A nanobody against the small subunit of exodeoxyribonuclease 7

The site addressed here, on the exodeoxyribonuclease 7 small subunit of Colwellia psychrerythraea, poses a problem of mixed chemistry. Its helices are rich in acidic and polar side chains, with a few hydrophobic ones among them, while the neighbouring N-terminal loop carries lysines. A binder has to cover the nonpolar surface and compensate the charged groups that it takes out of water. All structures and binding outcomes below are computed, and none has been measured.

Target sequence: MAKKKLENLSFEESLNELDTIVQSLEQGELSLEESMTLFERGLNLSQLSQVKLQAAEQKVQILLDKNGTAKLTDFDSSAGES

Starting nanobody: DVQLQESGGGLVQAGGSLRLSCAASGSTDNIILMGWWRQAPGKEREFVARIVLGEVTTLADSVKGRFTISIDSAENTLALQMNRLKPEDTAVYYCFAQGLGSYWGQGTQVTVSS

Computed backbone of the complex, before any changes:
């Protein structure tokens, strides 16, 4: 109903809302003002989702470093995104 | 899932006013658009009003200047204020929400007598 503030959305909630926004914009039935409002929200959601993903990837890398005492330098860096 | 429950319909004389309410419950965090559509007997369902992200409103030309759409964030409800009602406004009014899916209420009857 009332939209949730961006900082209060979970990662899944952010992706679900972004998907809904994109689908609505693709239908082409909205006014320019409505479309711009949704597009701005979508950009903010995309940025927030990327920040949350990067933070989760760093947390996983830290956990892998803690648990892989042998050959930490041998970790496949492709498991992390930057 | 989202569940929508309309209220506030009824019988009113031409020139009168009604306020429709739509309570939304369930998974409402993904709703980006809410609105009102109506269907008169023997006619297709038609757009009345919508509000996007609780911010941008659009009204059908036939109700512009007479109807106002709003959201009460504290009560999680959508409202339609209908003023200067005409017999032509007689219809079942449906609440609509667009989220992960499209959700419709059961409708509330508005009857405007001459």
């Amino acid at each position: 109903m009332a939209k949730k503030k961006l900082e209060n959305l979970s990662f899944e909630e952010s992706l679900n809302e972004l998907d809904t926004i994109v689908q609505s914009l693709e239908q082409g039935e909205l006014s320019l003002e409505e479309s711009m409002t949704l597009f701005e929200r979508g950009l903010n959601l995309s940025q927030l989702s990327q920040v949350k993903l990067q933070a989760a990837e760093q947390k996983v890398q830290i956990l892998l470093d803690k648990n892989g005492t042998a050959k930490l330098t041998d970790f496949d860096s492709s498991a992390g995104e930057s | 899932d989202v569940q929508l429950q309309e209220s506030g319909g009824g019988l009113v004389q031409a020139g009168g006013s009604l306020r429709l309410s739509c309570a939304a419950s369930g998974s409402t965090d993904n709703i980006i658009l809410m609105g009102w559509w109506r269907q008169a007997p023997g006619k297709e369902r038609e757009f009345v009003a919508r509000i996007v992200l609780g911010e941008v409103t659009t009204l059908a030309d036939s109700v512009k200047g007479r109807f106002t759409i709003s959201i009460d964030s504290a009560e999680n409800t959508l409202a339609l204020q209908m003023n200067r009602l005409k017999p032509e406004d007689t219809a079942v009014y449906y609440c609509f929400a667009q989220g992960l899916g499209s959700y419709w209420g059961q409708g509330t009857q508005v009857t405007v007598s001459s």

Residues are numbered sequentially along each chain, without an antibody numbering scheme. In the starting model, the nanobody's CDR1 lies along the target helix bearing E13 to I21, and CDR3 meets N16 and T20 on the same helix. CDR2 faces target E33 to R41, and framework residues touch target M1 and A2. Every replacement is made in the nanobody, and each design is compared with the template, meaning the best design up to that point.

1. R50F, in CDR2, is predicted to lower affinity sharply. In the template, R50 forms a salt bridge with target E34 and a hydrogen bond to the backbone of target E29. Phenylalanine can do neither, and the variant yields no reliable model of the complex. The likely cause is that an acidic patch loses its positive partner and faces a nonpolar ring instead. The template is unchanged.

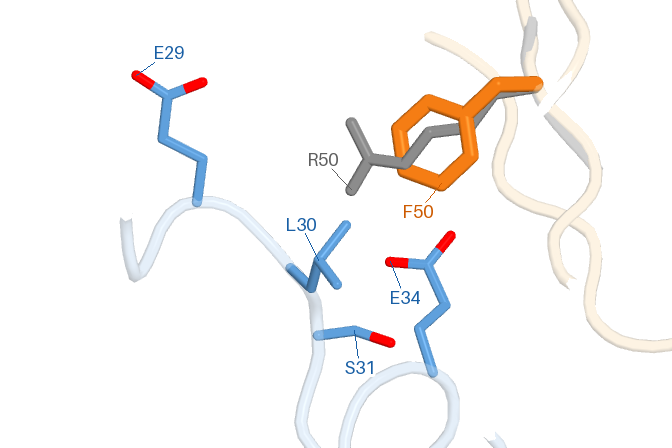
R50F laid onto the earlier design's pose near target E29, L30, S31 and E34, with the old side chain gray, the new one orange and target residues blue. In every panel, a dashed line is a polar contact in that particular model; the text follows the consensus of the predictions, so the two can differ.

2. One would expect the V52K variant, also altered in CDR2, to bind far more weakly than the template. V52 rests against target E34 and L38, whereas with lysine the binder cannot be placed with confidence. A positive charge might seem to suit E34, but this position also covers a leucine, and a long, charged chain probably fits poorly where a compact hydrophobic one sits. Valine stays.

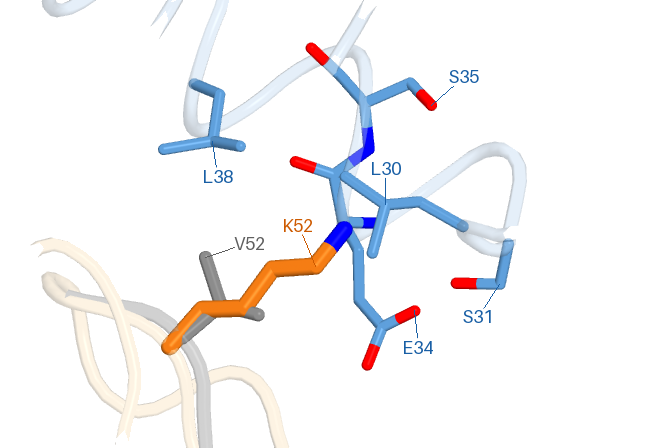
V52K laid onto the earlier design's pose near target L30, E34 and L38.

3. Think of L53Y, in CDR2, as a large upgrade to predicted binding. L53 lies against target K3, T37, L38 and R41. Tyrosine gives up T37 but keeps the others, and it reaches target E17 with a hydrogen bond. Elsewhere, binder R50 picks up target L30 and the backbone of binder L100 bonds to target Q23. CDR1 loses contacts with target E13 and E17, including an unfavourable approach of binder D29 to the like-charged E13. A ring with a polar tip plausibly suits this mix of leucine and charged side chains, although the wider shifts may contribute. This design becomes the template.

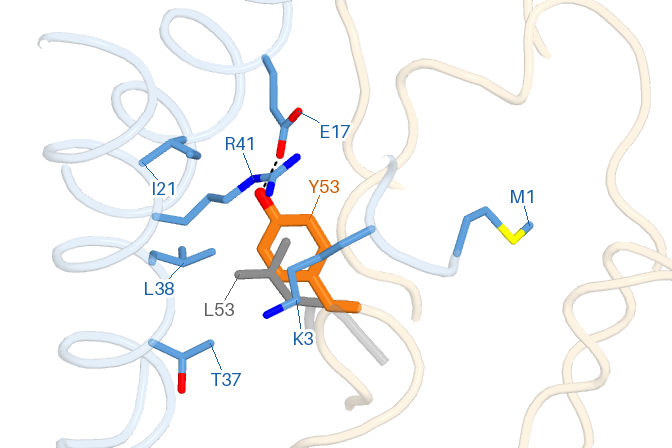
L53Y with target K3, E17, T37, L38 and R41.

4. Q98R, in CDR3, leaves predicted affinity about the same. Q98 hydrogen-bonds to target Q23 and Q27. Arginine retains only the bond to Q27, and the backbone bond from binder L100 to Q23 also disappears. Another long, polar side chain appears to be an adequate substitute here, but with no advantage it is not carried forward.

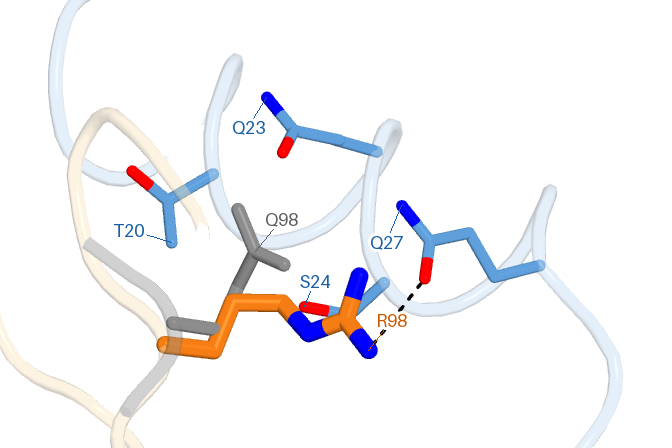
Q98R with target T20, Q23, S24 and Q27.

5. One would expect the T58H variant, altered in CDR2, to bind about as tightly as the template. The T58 hydroxyl hydrogen-bonds to target E34, while histidine instead lies against target S31 and E34. Either the added surface offsets the lost bond, or that bond matters little while binder R50 pairs with the same glutamate. Threonine is kept.

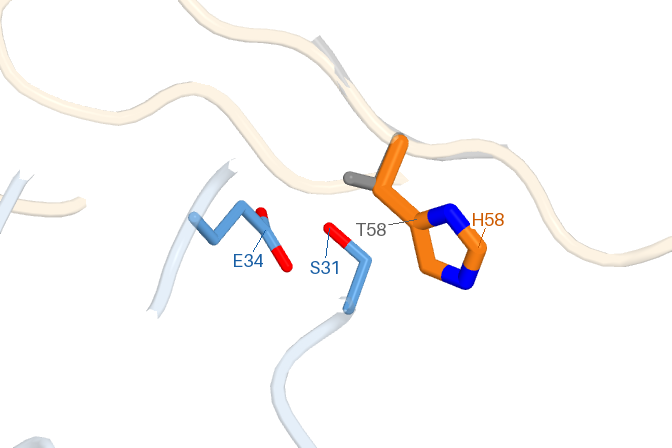
T58H with target S31 and E34.

6. Think of I32V/Y53F, spanning CDR1 and CDR2, as a severe downgrade to modelled binding. In the template, I32 covers target T20 and I21, and Y53 bonds to target E17 while touching K3, L38 and R41. The double variant has no dependable binding geometry. Valine removes a carbon from a hydrophobic contact and phenylalanine removes the hydroxyl that serves E17. Either could be costly, and this design cannot separate them. Neither is adopted.

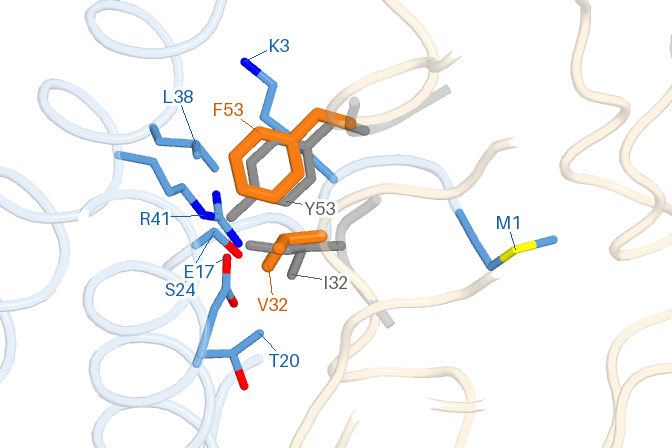
I32V/Y53F with target K3, E17, T20, L38 and R41.

7. Y53S, on its own, lowers predicted affinity sharply, and no credible complex emerges. Serine keeps a hydroxyl but is presumably too short to bring it to target E17, or to cover target K3, L38 and R41. Since leucine supports a defined pose in the starting design, bulk at this position seems to matter in its own right. Tyrosine remains.

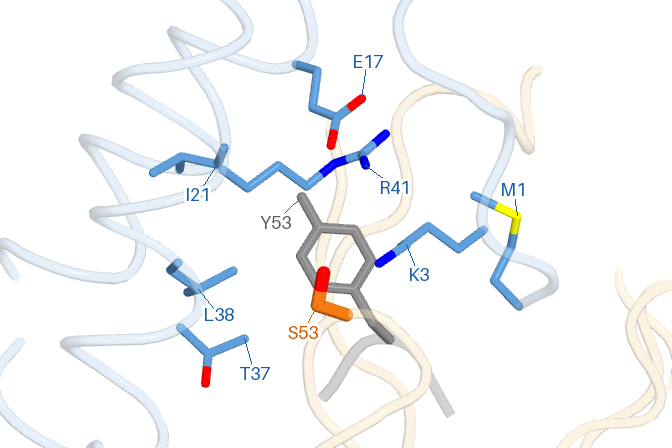
Y53S with target K3, E17, L38 and R41.

8. One would expect the G99Y variant, altered in CDR3, to bind more weakly than the template. The G99 backbone hydrogen-bonds to target T20, whereas tyrosine only grazes target N16 and T20. The backbone of binder L100 switches its bond from target Q23 to T20, and binder I32 and Q98 gain contacts with target E17 and T20, respectively. The large ring appears to rearrange the loop without finding a useful surface of its own. It is not retained.

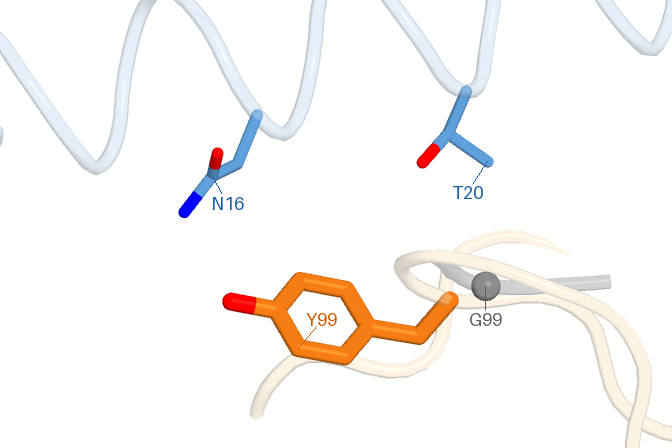
G99Y with target N16 and T20.

9. Think of Q98S, in CDR3, as a downgrade to predicted binding. The glutamine's hydrogen bonds to target Q23 and Q27 give way to faint contact with target T20 and S24, and binder L100 loses its backbone bond to Q23. Arginine in design 4 also loses the L100 bond without penalty, so the likelier explanation is that serine is too short to reach either target glutamine. The template stands.

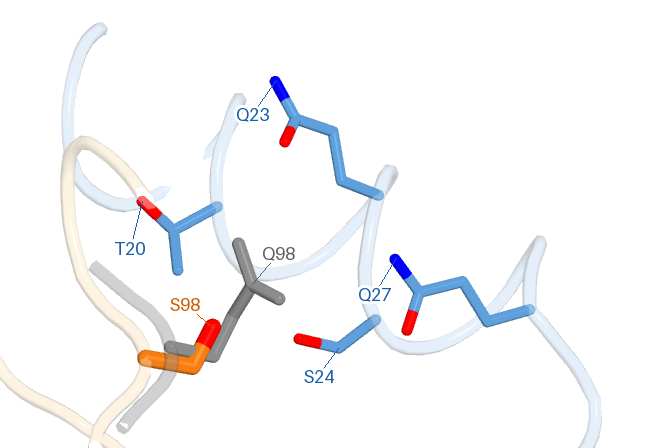
Q98S with target T20, Q23, S24 and Q27.

10. L33Y/G99A, in CDR1 and CDR3, keeps computed affinity roughly unchanged. L33 only brushes target S24 and L30, and tyrosine makes firmer contact with L30. Alanine lacks the glycine's backbone bond to target T20, and the bond from binder L100 to target Q23 is lost too. A gain and a loss may cancel, or both replacements may matter little. The pair is not carried forward.

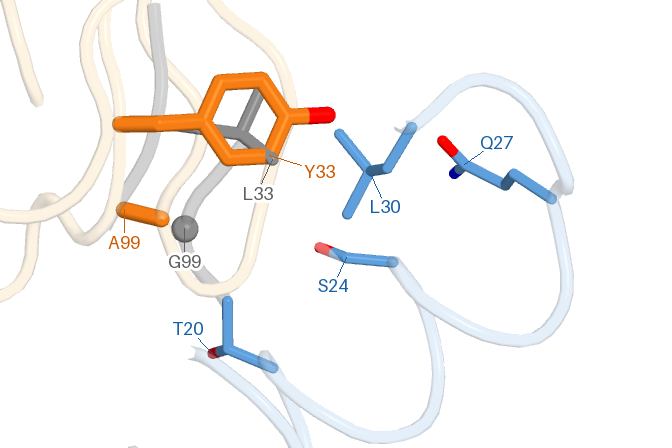
L33Y/G99A with target T20, S24, Q27 and L30.

11. One would expect the G54D variant, altered in CDR2, to bind more tightly than the template. G54 has only marginal contact with target M1. Aspartate sits against target A2 and hydrogen-bonds to its backbone, while the adjacent binder E55 gains contact and a salt bridge with target K3. A short acidic side chain plausibly suits this loop, which offers exposed backbone and positive charge on an otherwise largely acidic site. This design becomes the template.

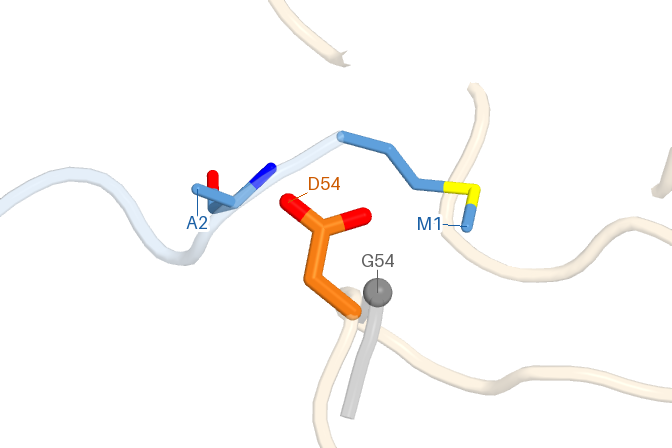
G54D with target M1 and A2.

12. Think of D29Y/G99A, in CDR1 and CDR3, as an upgrade to predicted binding. D29 has no persistent target contact in the template, whereas tyrosine lies along target E13 and N16 and hydrogen-bonds to N16. Alanine again trades the backbone bond to target T20 for a light touch. Binder N30 gains contact with target E17, R50 shifts from target L30 toward E34, and Y53 forms a backbone bond with target M1. Binder E55 fits less closely against target K3, and Q98 loses its bond to target Q27. Exchanging an idle carboxylate for a ring beside an acidic helix is chemically reasonable, but neither replacement is tested alone, so the credit belongs to the pair. Both enter the template.

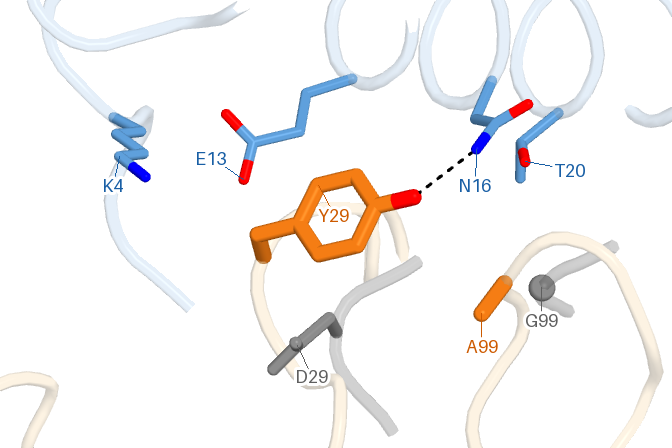
D29Y/G99A with target K4, E13, N16 and T20.

13. D54W/T58K, both in CDR2, is predicted to lower affinity greatly. In the template, D54 now touches target A2 and shares a backbone hydrogen bond with target M1. Tryptophan spreads over M1, A2 and K3 and still bonds to the M1 backbone. However, binder I31 and Y53 lose their contact and backbone bond, respectively, with M1, and E55 loses its salt bridge to K3, although Y53 gains target T37. Lysine replaces the T58 hydrogen bond to target E34 with only a glancing contact. The indole may disturb the N-terminal loop, and the lysine finds no salt bridge, but their separate costs are unknown. The template is kept.

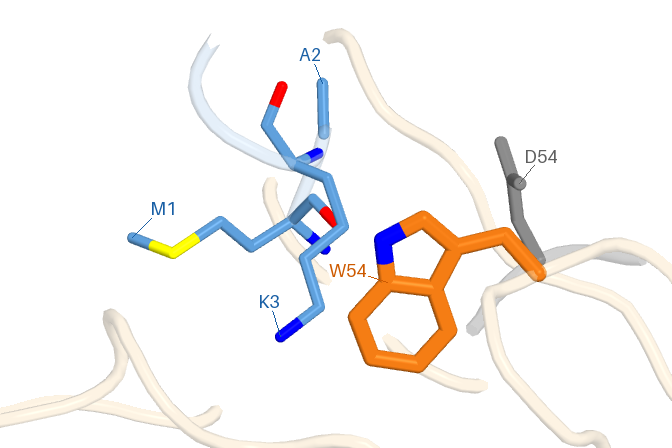
D54W with target M1, A2 and K3.

14. One would expect Q98R, now made in the CDR3 of the updated template, to bind just about as tightly as that template. Here Q98 only skims target T20 and S24, while arginine hydrogen-bonds to target Q23 and S24. The new bonds bring no clear benefit, perhaps because these polar groups are served equally well by water. Glutamine stays.

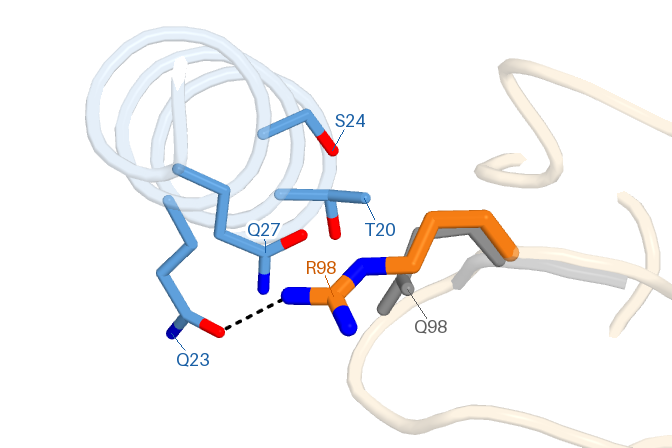
Q98R with target T20, Q23, S24 and Q27.

15. Think of V56T, in CDR2, as a downgrade to modelled binding. V56 nestles against target E33, E34 and T37. Threonine, of similar shape, keeps the glutamate contacts and hydrogen-bonds to T37. Binder V52 also reaches T37, while R50 shifts from target E34 toward L30. The contacts do not clearly explain the loss, although the new bond may fail to repay the cost of taking a hydroxyl out of water. Valine is retained.

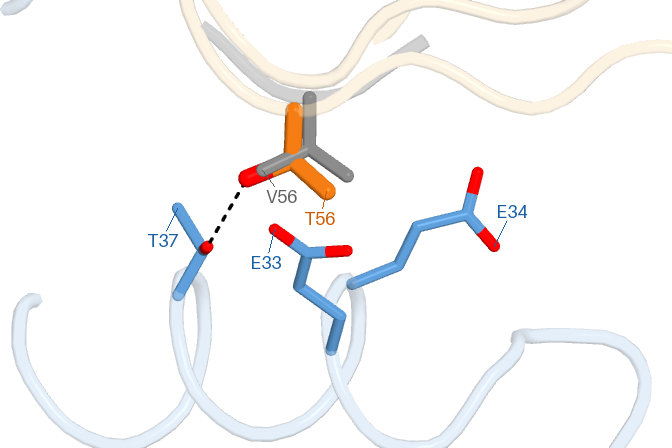
V56T with target E33, E34 and T37.

16. V56Y, at the same position, lowers predicted affinity. Tyrosine still touches target E33 and E34 but loses target T37, which binder V52 contacts instead. Together with design 15, this suggests that the position prefers a small, nonpolar side chain against the helix. The template is unchanged.

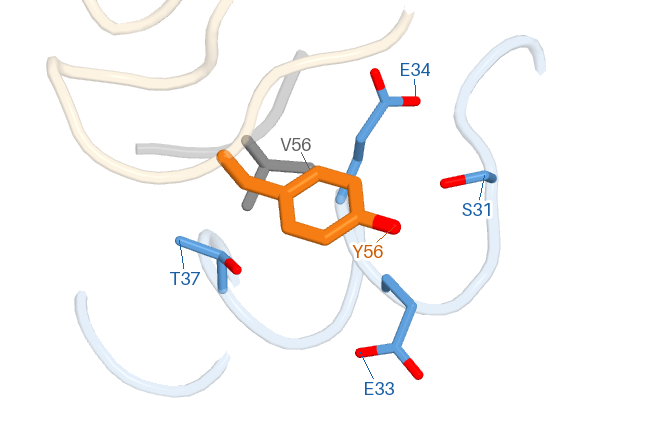
V56Y with target S31, E33, E34 and T37.

The best design overall is design 12, which carries D29Y/L53Y/G54D/G99A. It is predicted to bind far better than the starting nanobody, and its interface is modelled with confidence.

Final nanobody: DVQLQESGGGLVQAGGSLRLSCAASGSTYNIILMGWWRQAPGKEREFVARIVYDEVTTLADSVKGRFTISIDSAENTLALQMNRLKPEDTAVYYCFAQALGSYWGQGTQVTVSS

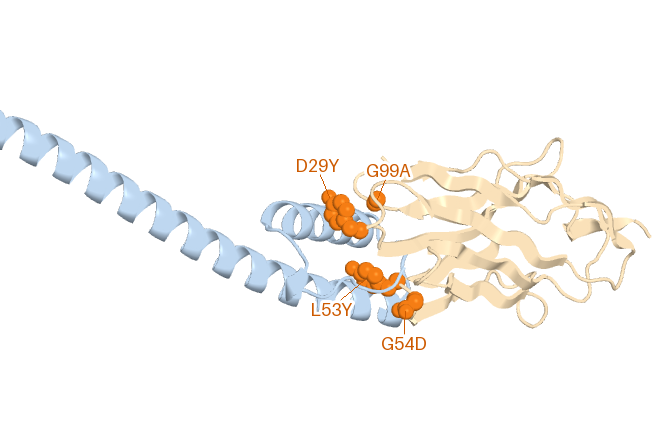
The whole final complex, with the target pale blue, the binder pale orange and the side chains that differ from the start shown as orange spheres.

The predictions favor an interface centred on the binder's CDR2. They call for arginine at position 50 to pair with target E34, compact hydrophobic residues at 52 and 56 against the helix bearing E34, T37 and L38, and tyrosine at 53 to cover L38 and R41 while bonding to E17. Aspartate at 54, beside E55, suits the target's N-terminal loop, where binder I31, M34, I71 and N76 surround M1. Along the other helix, the favored design keeps binder I32 on target T20 and I21 and L100 on N16 and D19, and it pairs tyrosine at 29 with alanine at 99. Position 58 accepts threonine or histidine, and 98 accepts a long polar side chain.

The predictions disfavor a nonpolar ring at binder position 50, lysine at 52, serine at 53 or 98, threonine or tyrosine at 56, and tyrosine at 99, as well as the pairs I32V/Y53F and D54W/T58K. On this target, an added hydrogen bond or a larger side chain does not by itself improve predicted binding. The favored side chains match both the room available and the local charge.